# A helical minibinder against a SnoaL-like polyketide cyclase

How can a pair of helices cover a β-sheet on which hydrophobic side chains lie right beside charged ones? Burying the former is favorable, whereas stripping water from the latter is costly unless a polar partner takes its place. This was the problem for a 71-residue minibinder directed at a SnoaL-like polyketide cyclase from Lentzea. All structures and binding effects described here were computed, not measured.

Target sequence: MTAVAEPSLDVALAATYKKSISEHYKDLALKLQVALNTQDLSLVDGLIHDEFLDVTGPPGMFPDGPEGVRQHILWLNRRFKDAKWEVQQAVAEGTTVVLRVRFTGIETEEGQAAPVGTRFTYAQAHYFEGRDGLLVQHIGVRSEQDISQ

Starting binder: EPWTAEDEKQFKIFEKHLKWLEEILAKLQALLKRVGDSEMRKAIKALIKAMKEKIAAAREYLKRAREKRAA

Predicted structure:
């Protein structure tokens, strides 16, 4: 038997680190949901890359990076009374994370499709990308599996 | 209408934005190939559909902007 045929300690550690990397980014995405649900903006520290971009809404709606994420959390919770993002499932592979989320909330903003006071539930899908140990990209959408599509 | 410096800035923003959207789409399509759970596949397909819509809108914007720039 040659040394080439046996996995080295470095190969075993690299495999472990790869799984840990995807679990790391999944954990960051889950912690971001905790920040949303609690409005604890201090949790944003250490989650969000300075180059973070969110493509959910129009370009330029919020600043790039962690400040934009903090403003977005406040805006969502101001617009939706009793807002709750309940994670149903999470998958991560490499640096990519996708969450299935059940969002519930009450509309508070005039001029939206639903009148102020309407309670609704949406299935949401959220994509995150990681870079340099932090989240760097996000898009969130209503899922095709939402019952009222 | 003349092509302004602000038009050029906005045009460059959308070119970068479109490239980024295309990269996200590719990652989602690759992930869909490896996910078997039916509920997660539906969620990934919803993201893919949204990315295609955003890409189409960005391409339409850039097409109209190029026509204005050429006039």
């Amino acid at each position: 038997m040659t040394a080439v045929a046996e996995p080295s300690l470095d190969v075993a550690l690299a495999a472990t680190y790869k799984k840990s990397i995807s679990e790391h980014y999944k954990d960051l995405a889950l912690k971001l949901q905790v920040a949303l649900n609690t409005q604890d903006l201090s949790l944003v520290d250490g989650l969000i890359h300075d180059e973070f971009l969110d493509v959910t809404g129009p370009p330029g709606m919020f600043p790039d990076g962690p400040e934009g994420v903090r403003q977005h959390i406040l805006w969502l919770n101001r617009r939706f009374k009793d807002a709750k993002w309940e994670v149903q499932q999470a998958v991560a592979e490499g640096t990519t994370v996708v969450l299935r989320v059940r969002f519930t909330g009450i509309e508070t903003e005039e001029g939206q499709a639903a009148p102020v006071g309407t309670r609704f539930t949406y299935a949401q899908a959220h994509y995150f990308e990681g870079r340099d140990g932090l989240l760097v990209q996000h898009i969130g959408v209503r899922s095709e599996q939402d019952i009222s599509q | 209408e003349p092509w302004t410096a602000e038009d050029e800035k906005q045009f460059k923003i959308f070119e970068k934005h479109l490239k980024w959207l295309e990269e996200i789409l590719a990652k989602l399509q690759a992930l869909l190939k490896r996910v078997g759970d039916s509920e997660m596949r539906k969620a990934i397909k919803a993201l893919i559909k949204a990315m295609k819509e955003k890409i189409a809108a960005a391409r339409e914007y850039l097409k109209r902007a190029r026509e204005k720039r050429a006039a």

Binder helix 1 ran from target Leu53 and Val55, in a loop, across Tyr127 to Glu93. Helix 2 lay along the strands carrying target Val98, Arg100, Ala125, Ile139 and Val141. Each mutant was compared with the parent, meaning the best design so far, and replacements always refer to the binder.

## Helix 2 and the face of the sheet

The E39F+A43V mutant was predicted to bind about as well as the parent, which was kept. Binder Phe39 lay against target Arg100 as the glutamate had, and Val43 reached beyond Arg100 to Ala125. Binder Met40, meanwhile, lost touch with target Ala90. The added nonpolar surface brought no evident benefit.

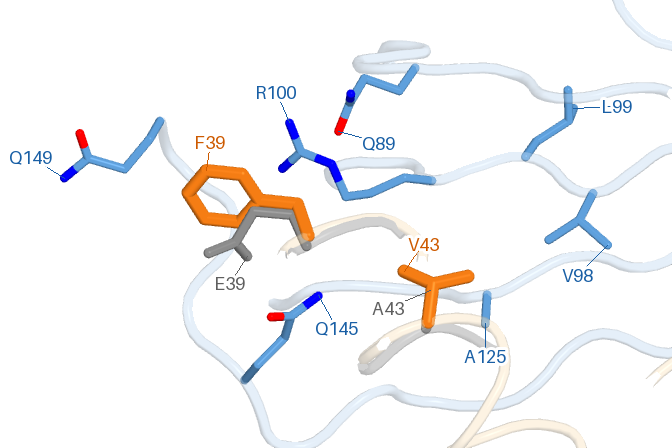
E39F+A43V, with old side chains in gray, new ones in orange and target residues, including Arg100 and Ala125, in blue. Throughout, dashed lines are the polar contacts of just the one model drawn; the text goes by what most predictions agree on, which may be fewer bonds.

D37P+K49E yielded a binder of equivalent predicted affinity and was not retained. Proline removed the hydrogen bond from Asp37, in the binder's connecting loop, to target Gln89, while position 49 made no lasting contact with either charge. The bond seemed dispensable, although a new salt bridge from binder Lys16 to target Asp64 may have compensated.

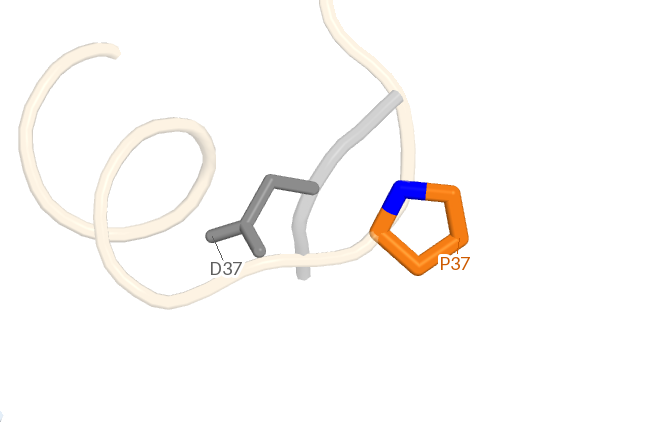
D37P, with the old binder laid onto the new pose and no target residue near enough to draw.

Relative to the parent, K27F+L47Y seemed to disfavor complex formation strongly in the model. Binder Lys27 had formed a salt bridge with target Glu129, and Leu47 had nestled among target Val98, Ala125, Tyr127 and Val141. The mutant could not be placed reliably, leaving its contacts unknown. Losing the charge pair, crowding the patch with tyrosine, or both could have been responsible.

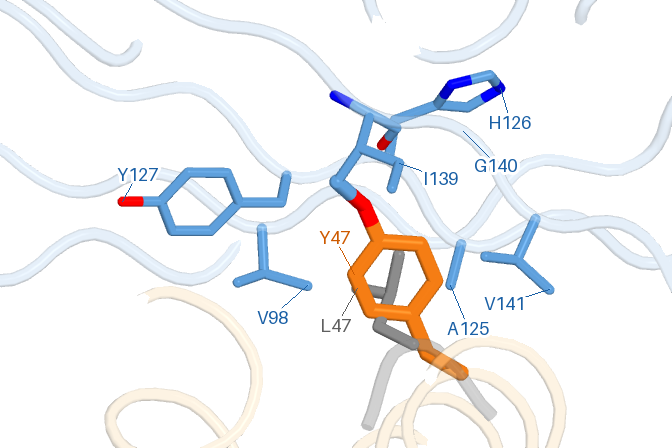
L47Y among target Val98, Ala125, Tyr127 and Val141.

When I44L+A50M was introduced into the unchanged parent, predicted binding held steady. Binder Leu44 preserved the isoleucine's contact with target Val98, as might be expected of an isomer. Met50 kept the alanine's contact with target Val141 and extended to Ile139, but the longer reach did not displace the parent.

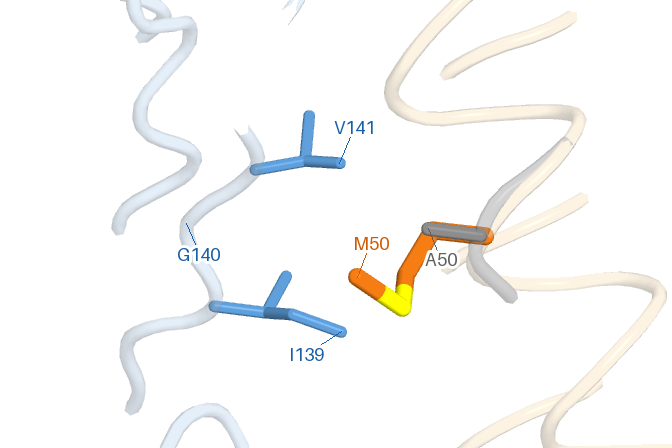
A50M beside target Ile139, Gly140 and Val141.

The A43V+K49Y mutant looked likely to bind as tightly as the parent in the prediction. Binder Val43 again added target Ala125 to its contact with Arg100, Met40 again left target Ala90, and Tyr49 found no steady partner. Position 43 apparently had room for valine without needing it, and neither replacement was kept.

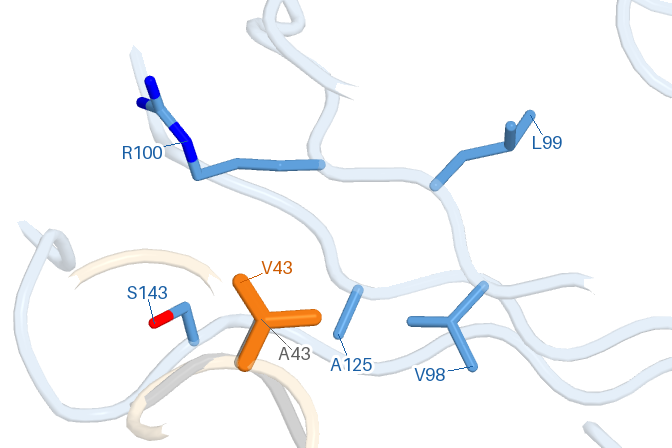
A43V near target Arg100, Ala125 and Ser143.

## The borders of the hydrophobic patch

With L31H+E39W in the binder, binding was expected to weaken. Binder Leu31 had rested on target Val98; histidine instead hydrogen-bonded to Glu93, and binder Leu47 also lost Val98. Trp39 stayed against target Arg100. An exposed hydrogen bond may have been poor payment for uncovering a hydrophobic residue, though the bulky tryptophan could also have contributed.

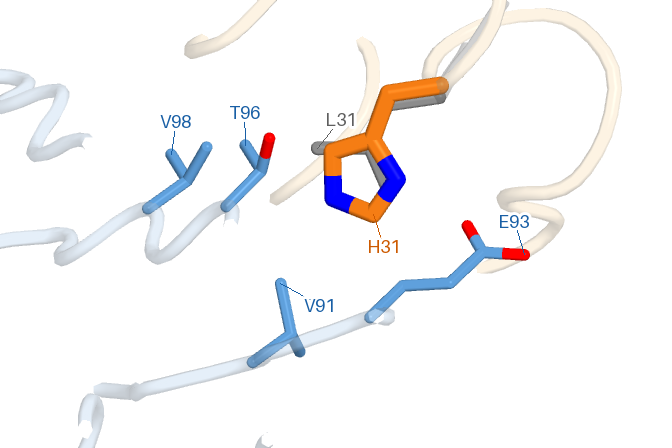
L31H near target Val91, Glu93, Thr96 and Val98.

The L21I+K54T mutant was predicted to match the parent, still the starting design. Binder Leu21 had touched target Val55, while Lys54 had hydrogen-bonded to the backbone of target Val55 and Thr56 and leaned on Ile139. Neither new residue held a contact. Binder Ile24 now reached target Ile139, perhaps offsetting these losses.

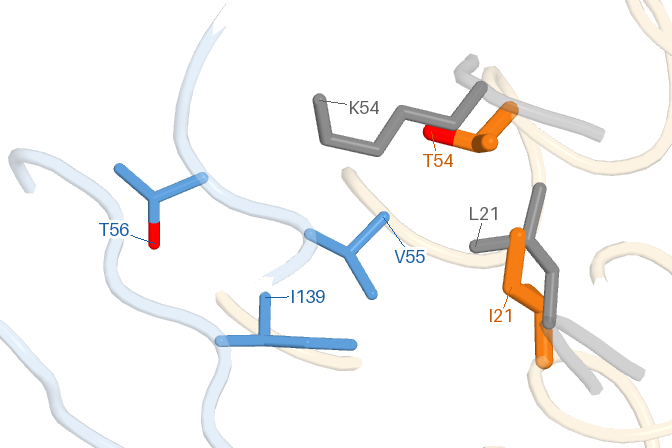
L21I+K54T with target Val55, Thr56 and Ile139.

E39D+A43V gave a binder computed to be equivalent to the parent and was set aside. The shorter Asp39 formed a salt bridge with target Arg100 that Glu39 had not, and Val43 once more reached target Ala125. Salt bridges near solvent often gain little, because water already stabilizes both charges, and that may have applied here.

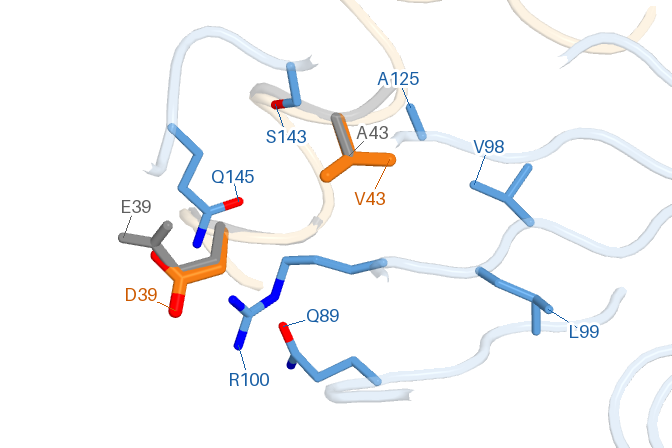
E39D+A43V near target Arg100 and Ala125.

Compared with the parent, E39V+L47E sharply disfavored the modelled complex. No trustworthy arrangement emerged, so only the old contacts could guide interpretation. Binder Glu39 had lain on target Arg100, where other side chains had been tolerated. Leu47 had faced target Val98, Ala125, Tyr127 and Val141, making burial of a carboxylate there the likelier cause, though it was not tested alone.

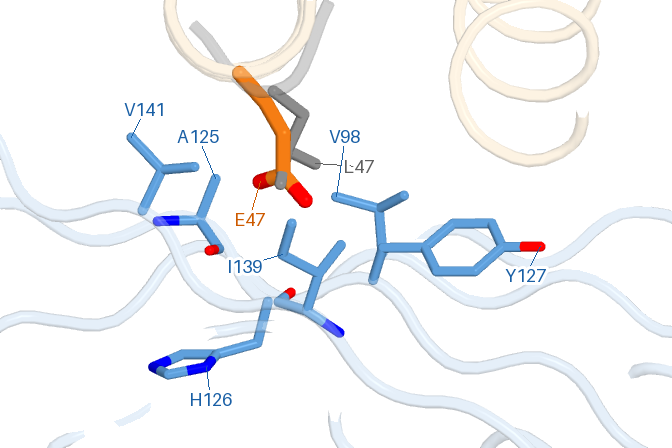
L47E with target Val98, Ala125, Tyr127 and Val141.

On introduction of W20K+L31A, predicted binding stayed level and the parent remained. Binder Trp20 had covered target Leu53, Val55 and Gln137; lysine gave these up and sat near the like charge of Arg131. Binder positions 31 and 47 both lost target Val98. The contacts did not explain why this cost so little.

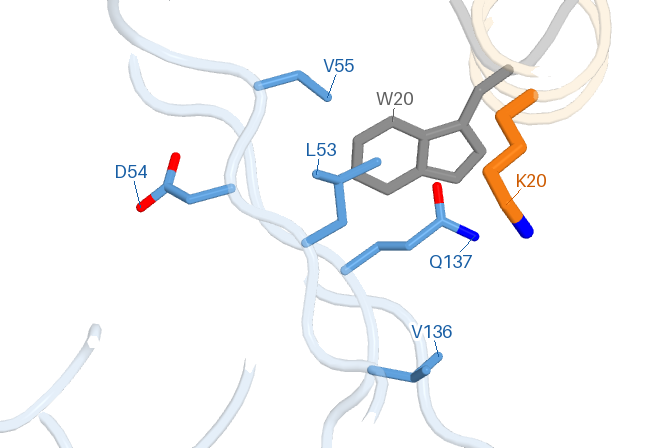
W20K near target Leu53, Val55 and Gln137.

The K42Y+A43D mutant appeared, by computation, to bind about as tightly as the parent. Binder Tyr42 met target Gln145, where lysine had made no stable contact. Asp43 added a salt bridge to target Arg100, a hydrogen bond to Ser143 and contact with Ala125, while binder Asp37 lost its bond to target Gln89. The chemistry was complementary, but the mutant was not adopted.

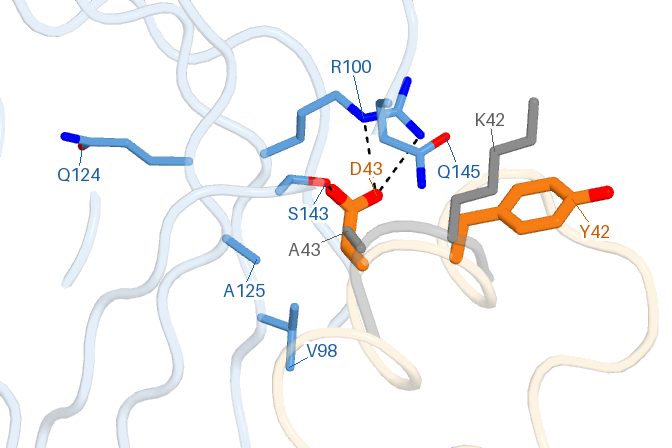
K42Y+A43D with target Arg100, Ala125, Ser143 and Gln145.

## The strands beneath both helices

Introducing M40Y+A46N was predicted to weaken binding. Binder Met40 had spread across target Gln89, Ala90, Val91, Val98 and Arg100, whereas tyrosine retained only the valines. Nearby, binder Leu31, Arg34 and Asp37 also lost contacts, while Asn46 touched target Ser143 as alanine had. A rigid ring plausibly followed this surface less well than flexible methionine, although the replacements were not separated.

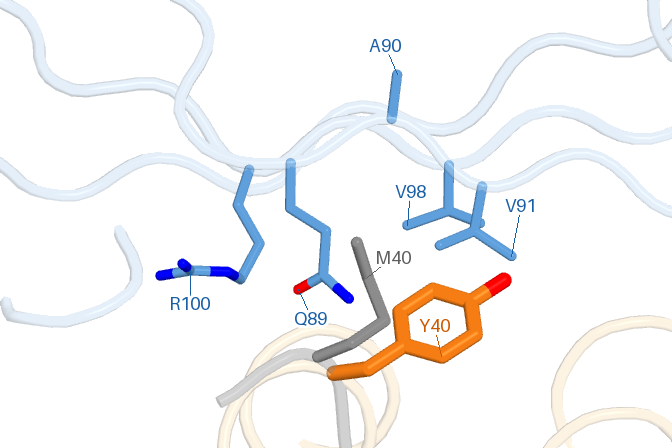
M40Y over target Gln89, Ala90, Val91, Val98 and Arg100.

Against the same parent, K27I+L31Q seemed to make the modelled complex far less favorable. Binder position 27 lost its salt bridge to target Glu129, position 31 left target Val98, and both new residues settled against target Thr96. Since alanine had been tolerated at position 31, losing leucine seemed an insufficient explanation. The missing charge pair or the polar glutamine may have mattered more.

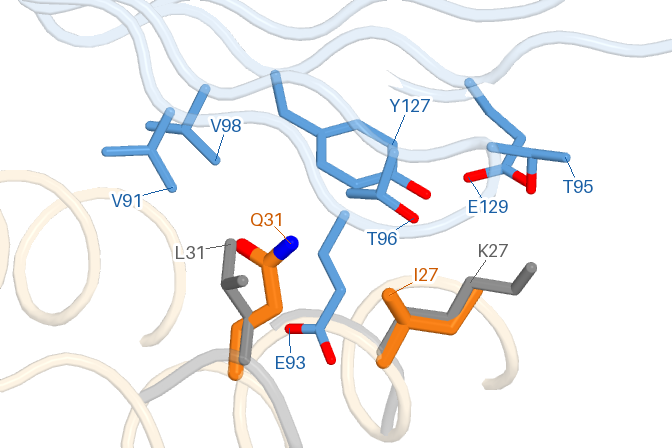
K27I+L31Q with target Thr96, Val98 and Glu129.

When K42G+K54I was introduced, computed binding held steady, and the parent was kept. Binder position 42 had no lasting partner before or after. Ile54 only grazed target Thr56 and could not make the lysine's hydrogen bonds to the target backbone. As with threonine at this position, binder Ile24 picked up target Ile139.

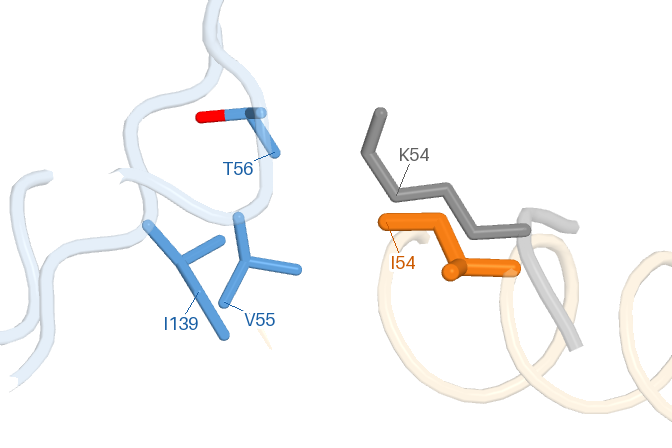
K54I beside target Val55, Thr56 and Ile139.

The A43R+L47V mutant was predicted to bind far less avidly than the parent. Binder Val47 still touched target Ala125 and Val141 but fell short of Val98 and Tyr127. Arg43 lay against target Arg100, bringing positive charges together. Either incomplete hydrophobic packing or repulsion could have accounted for the decline.

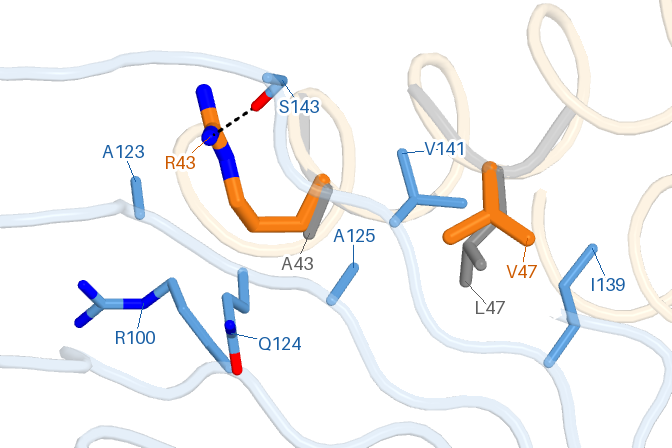
A43R+L47V with target Arg100, Ala125 and Val141.

## The target loop and the neighboring strand

F14V+M51T, applied to the starting design, yielded a much tighter predicted binder and became the new parent. Binder Phe14 had made no persistent contact, whereas valine met target Pro59. Met51 had pressed on target Ile139, which threonine only brushed. Elsewhere, binder Ile24 gained target Ile139, His17 gained target Leu53, and Lys16 paired with target Asp64.

Smaller side chains may have let helix 1 settle more closely. Those three gains had each appeared in mutants that did not improve, however, so they were not a full explanation, and neither replacement could be credited alone.

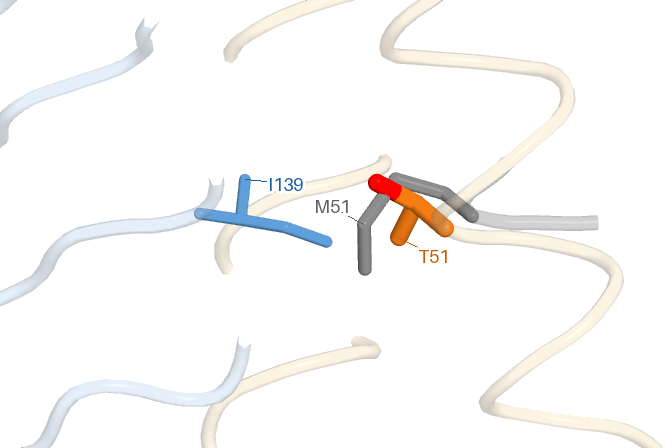
M51T beside target Ile139.

Relative to this new parent, H17Q+T51A seemed to leave modelled complex formation unaffected and was not carried forward. Binder Gln17 lay on target Leu53, Val55 and Pro59 just as histidine had. Ala51, like threonine, scarcely reached target Ile139, suggesting that the hydroxyl contributed little.

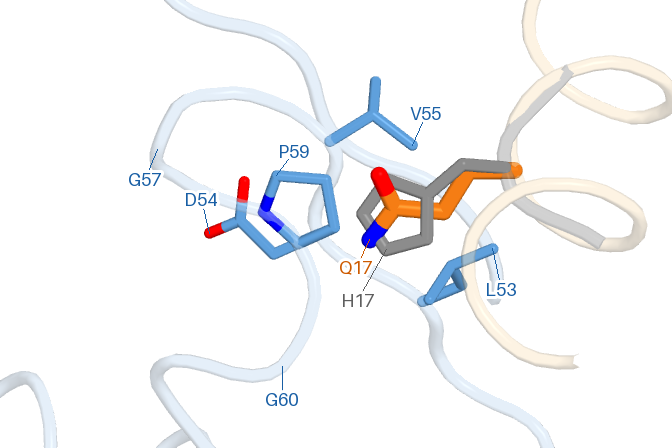
H17Q against target Leu53, Val55 and Pro59.

When W20A+T51A was introduced, predicted binding improved, and this mutant became the parent. Binder Trp20 had been resting against target Leu53, Arg131 and Gln137; alanine merely skimmed Leu53, Val55 and Gln137. Position 51 remained at the fringe of target Ile139. Because T51A had appeared neutral alongside H17Q, removal of the indole was the more plausible cause, though not an isolated one. A large ring can make contacts while hindering the fit of its neighbors, and the earlier lysine may have traded that bulk for charge repulsion.

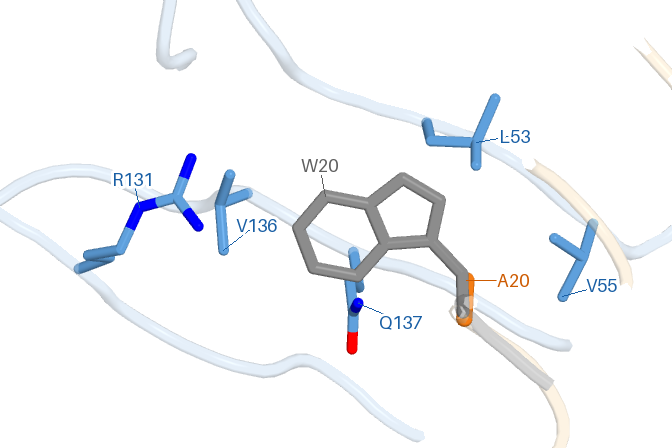
W20A near target Leu53, Val55, Arg131 and Gln137.

The H17D+A43T mutant was expected to bind about as tightly as that parent, which stayed in place. Binder Asp17 kept target Val55 and Pro59 but lost Leu53, while Thr43 added target Ala125. Binder Lys54 gained a hydrogen bond to the backbone of target Val55, and Met40 lost target Arg100. These small exchanges apparently balanced out.

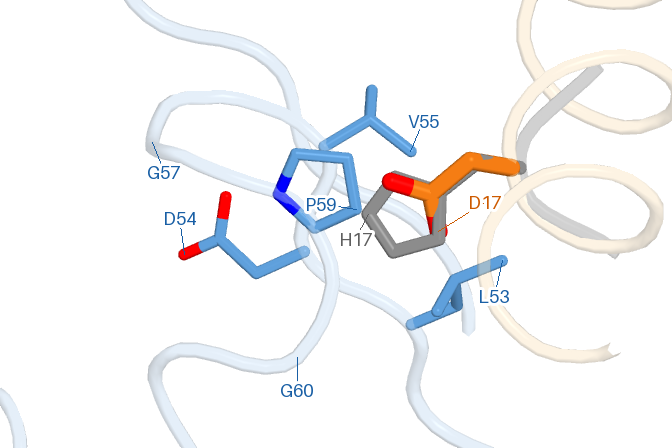
H17D near target Leu53, Val55 and Pro59.

## The whole interface

The best design carried F14V+W20A+M51A relative to the start and was predicted to bind far better, with a confidently modelled interface.

Final binder: EPWTAEDEKQFKIVEKHLKALEEILAKLQALLKRVGDSEMRKAIKALIKAAKEKIAAAREYLKRAREKRAA

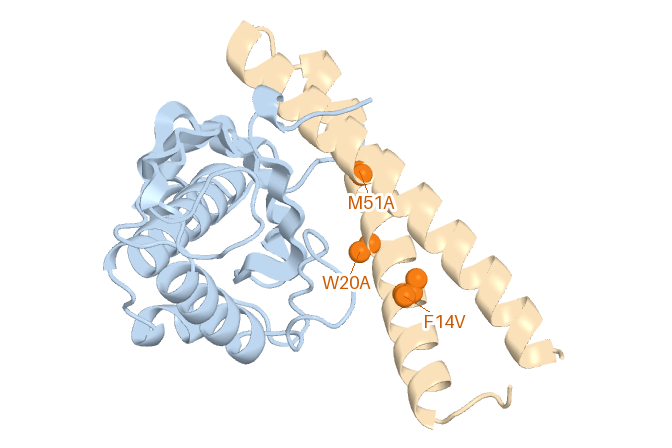
The final complex, with the target in pale blue, the binder in pale orange and side chains that differ from the start as orange spheres.

The predictions favored a binder with well-fitted hydrophobic side chains over the sheet: leucine at position 47, spanning target Val98, Ala125, Tyr127 and Val141, and flexible methionine at 40, over target Val91 and its neighbors. They also favored lysine at 27, opposite target Glu129, and a nonpolar residue at 31. Every mutant that altered binder Leu47, Met40 or Lys27, or made position 31 polar, fared worse, although each carried a second replacement.

Toward the target loop and Ile139, the predictions favored less bulk, with valine at binder position 14, alanine at 20, and alanine or threonine at 51. Binder positions 17, 37, 39, 42, 43, 49 and 54 accepted varied chemistry, and extra salt bridges to target Arg100 brought no predicted gain. The features to avoid appeared to be a charged, aromatic or shortened side chain at 47, a rigid ring at 40, possibly a positive charge facing target Arg100, and large side chains where the helices approached the target loop.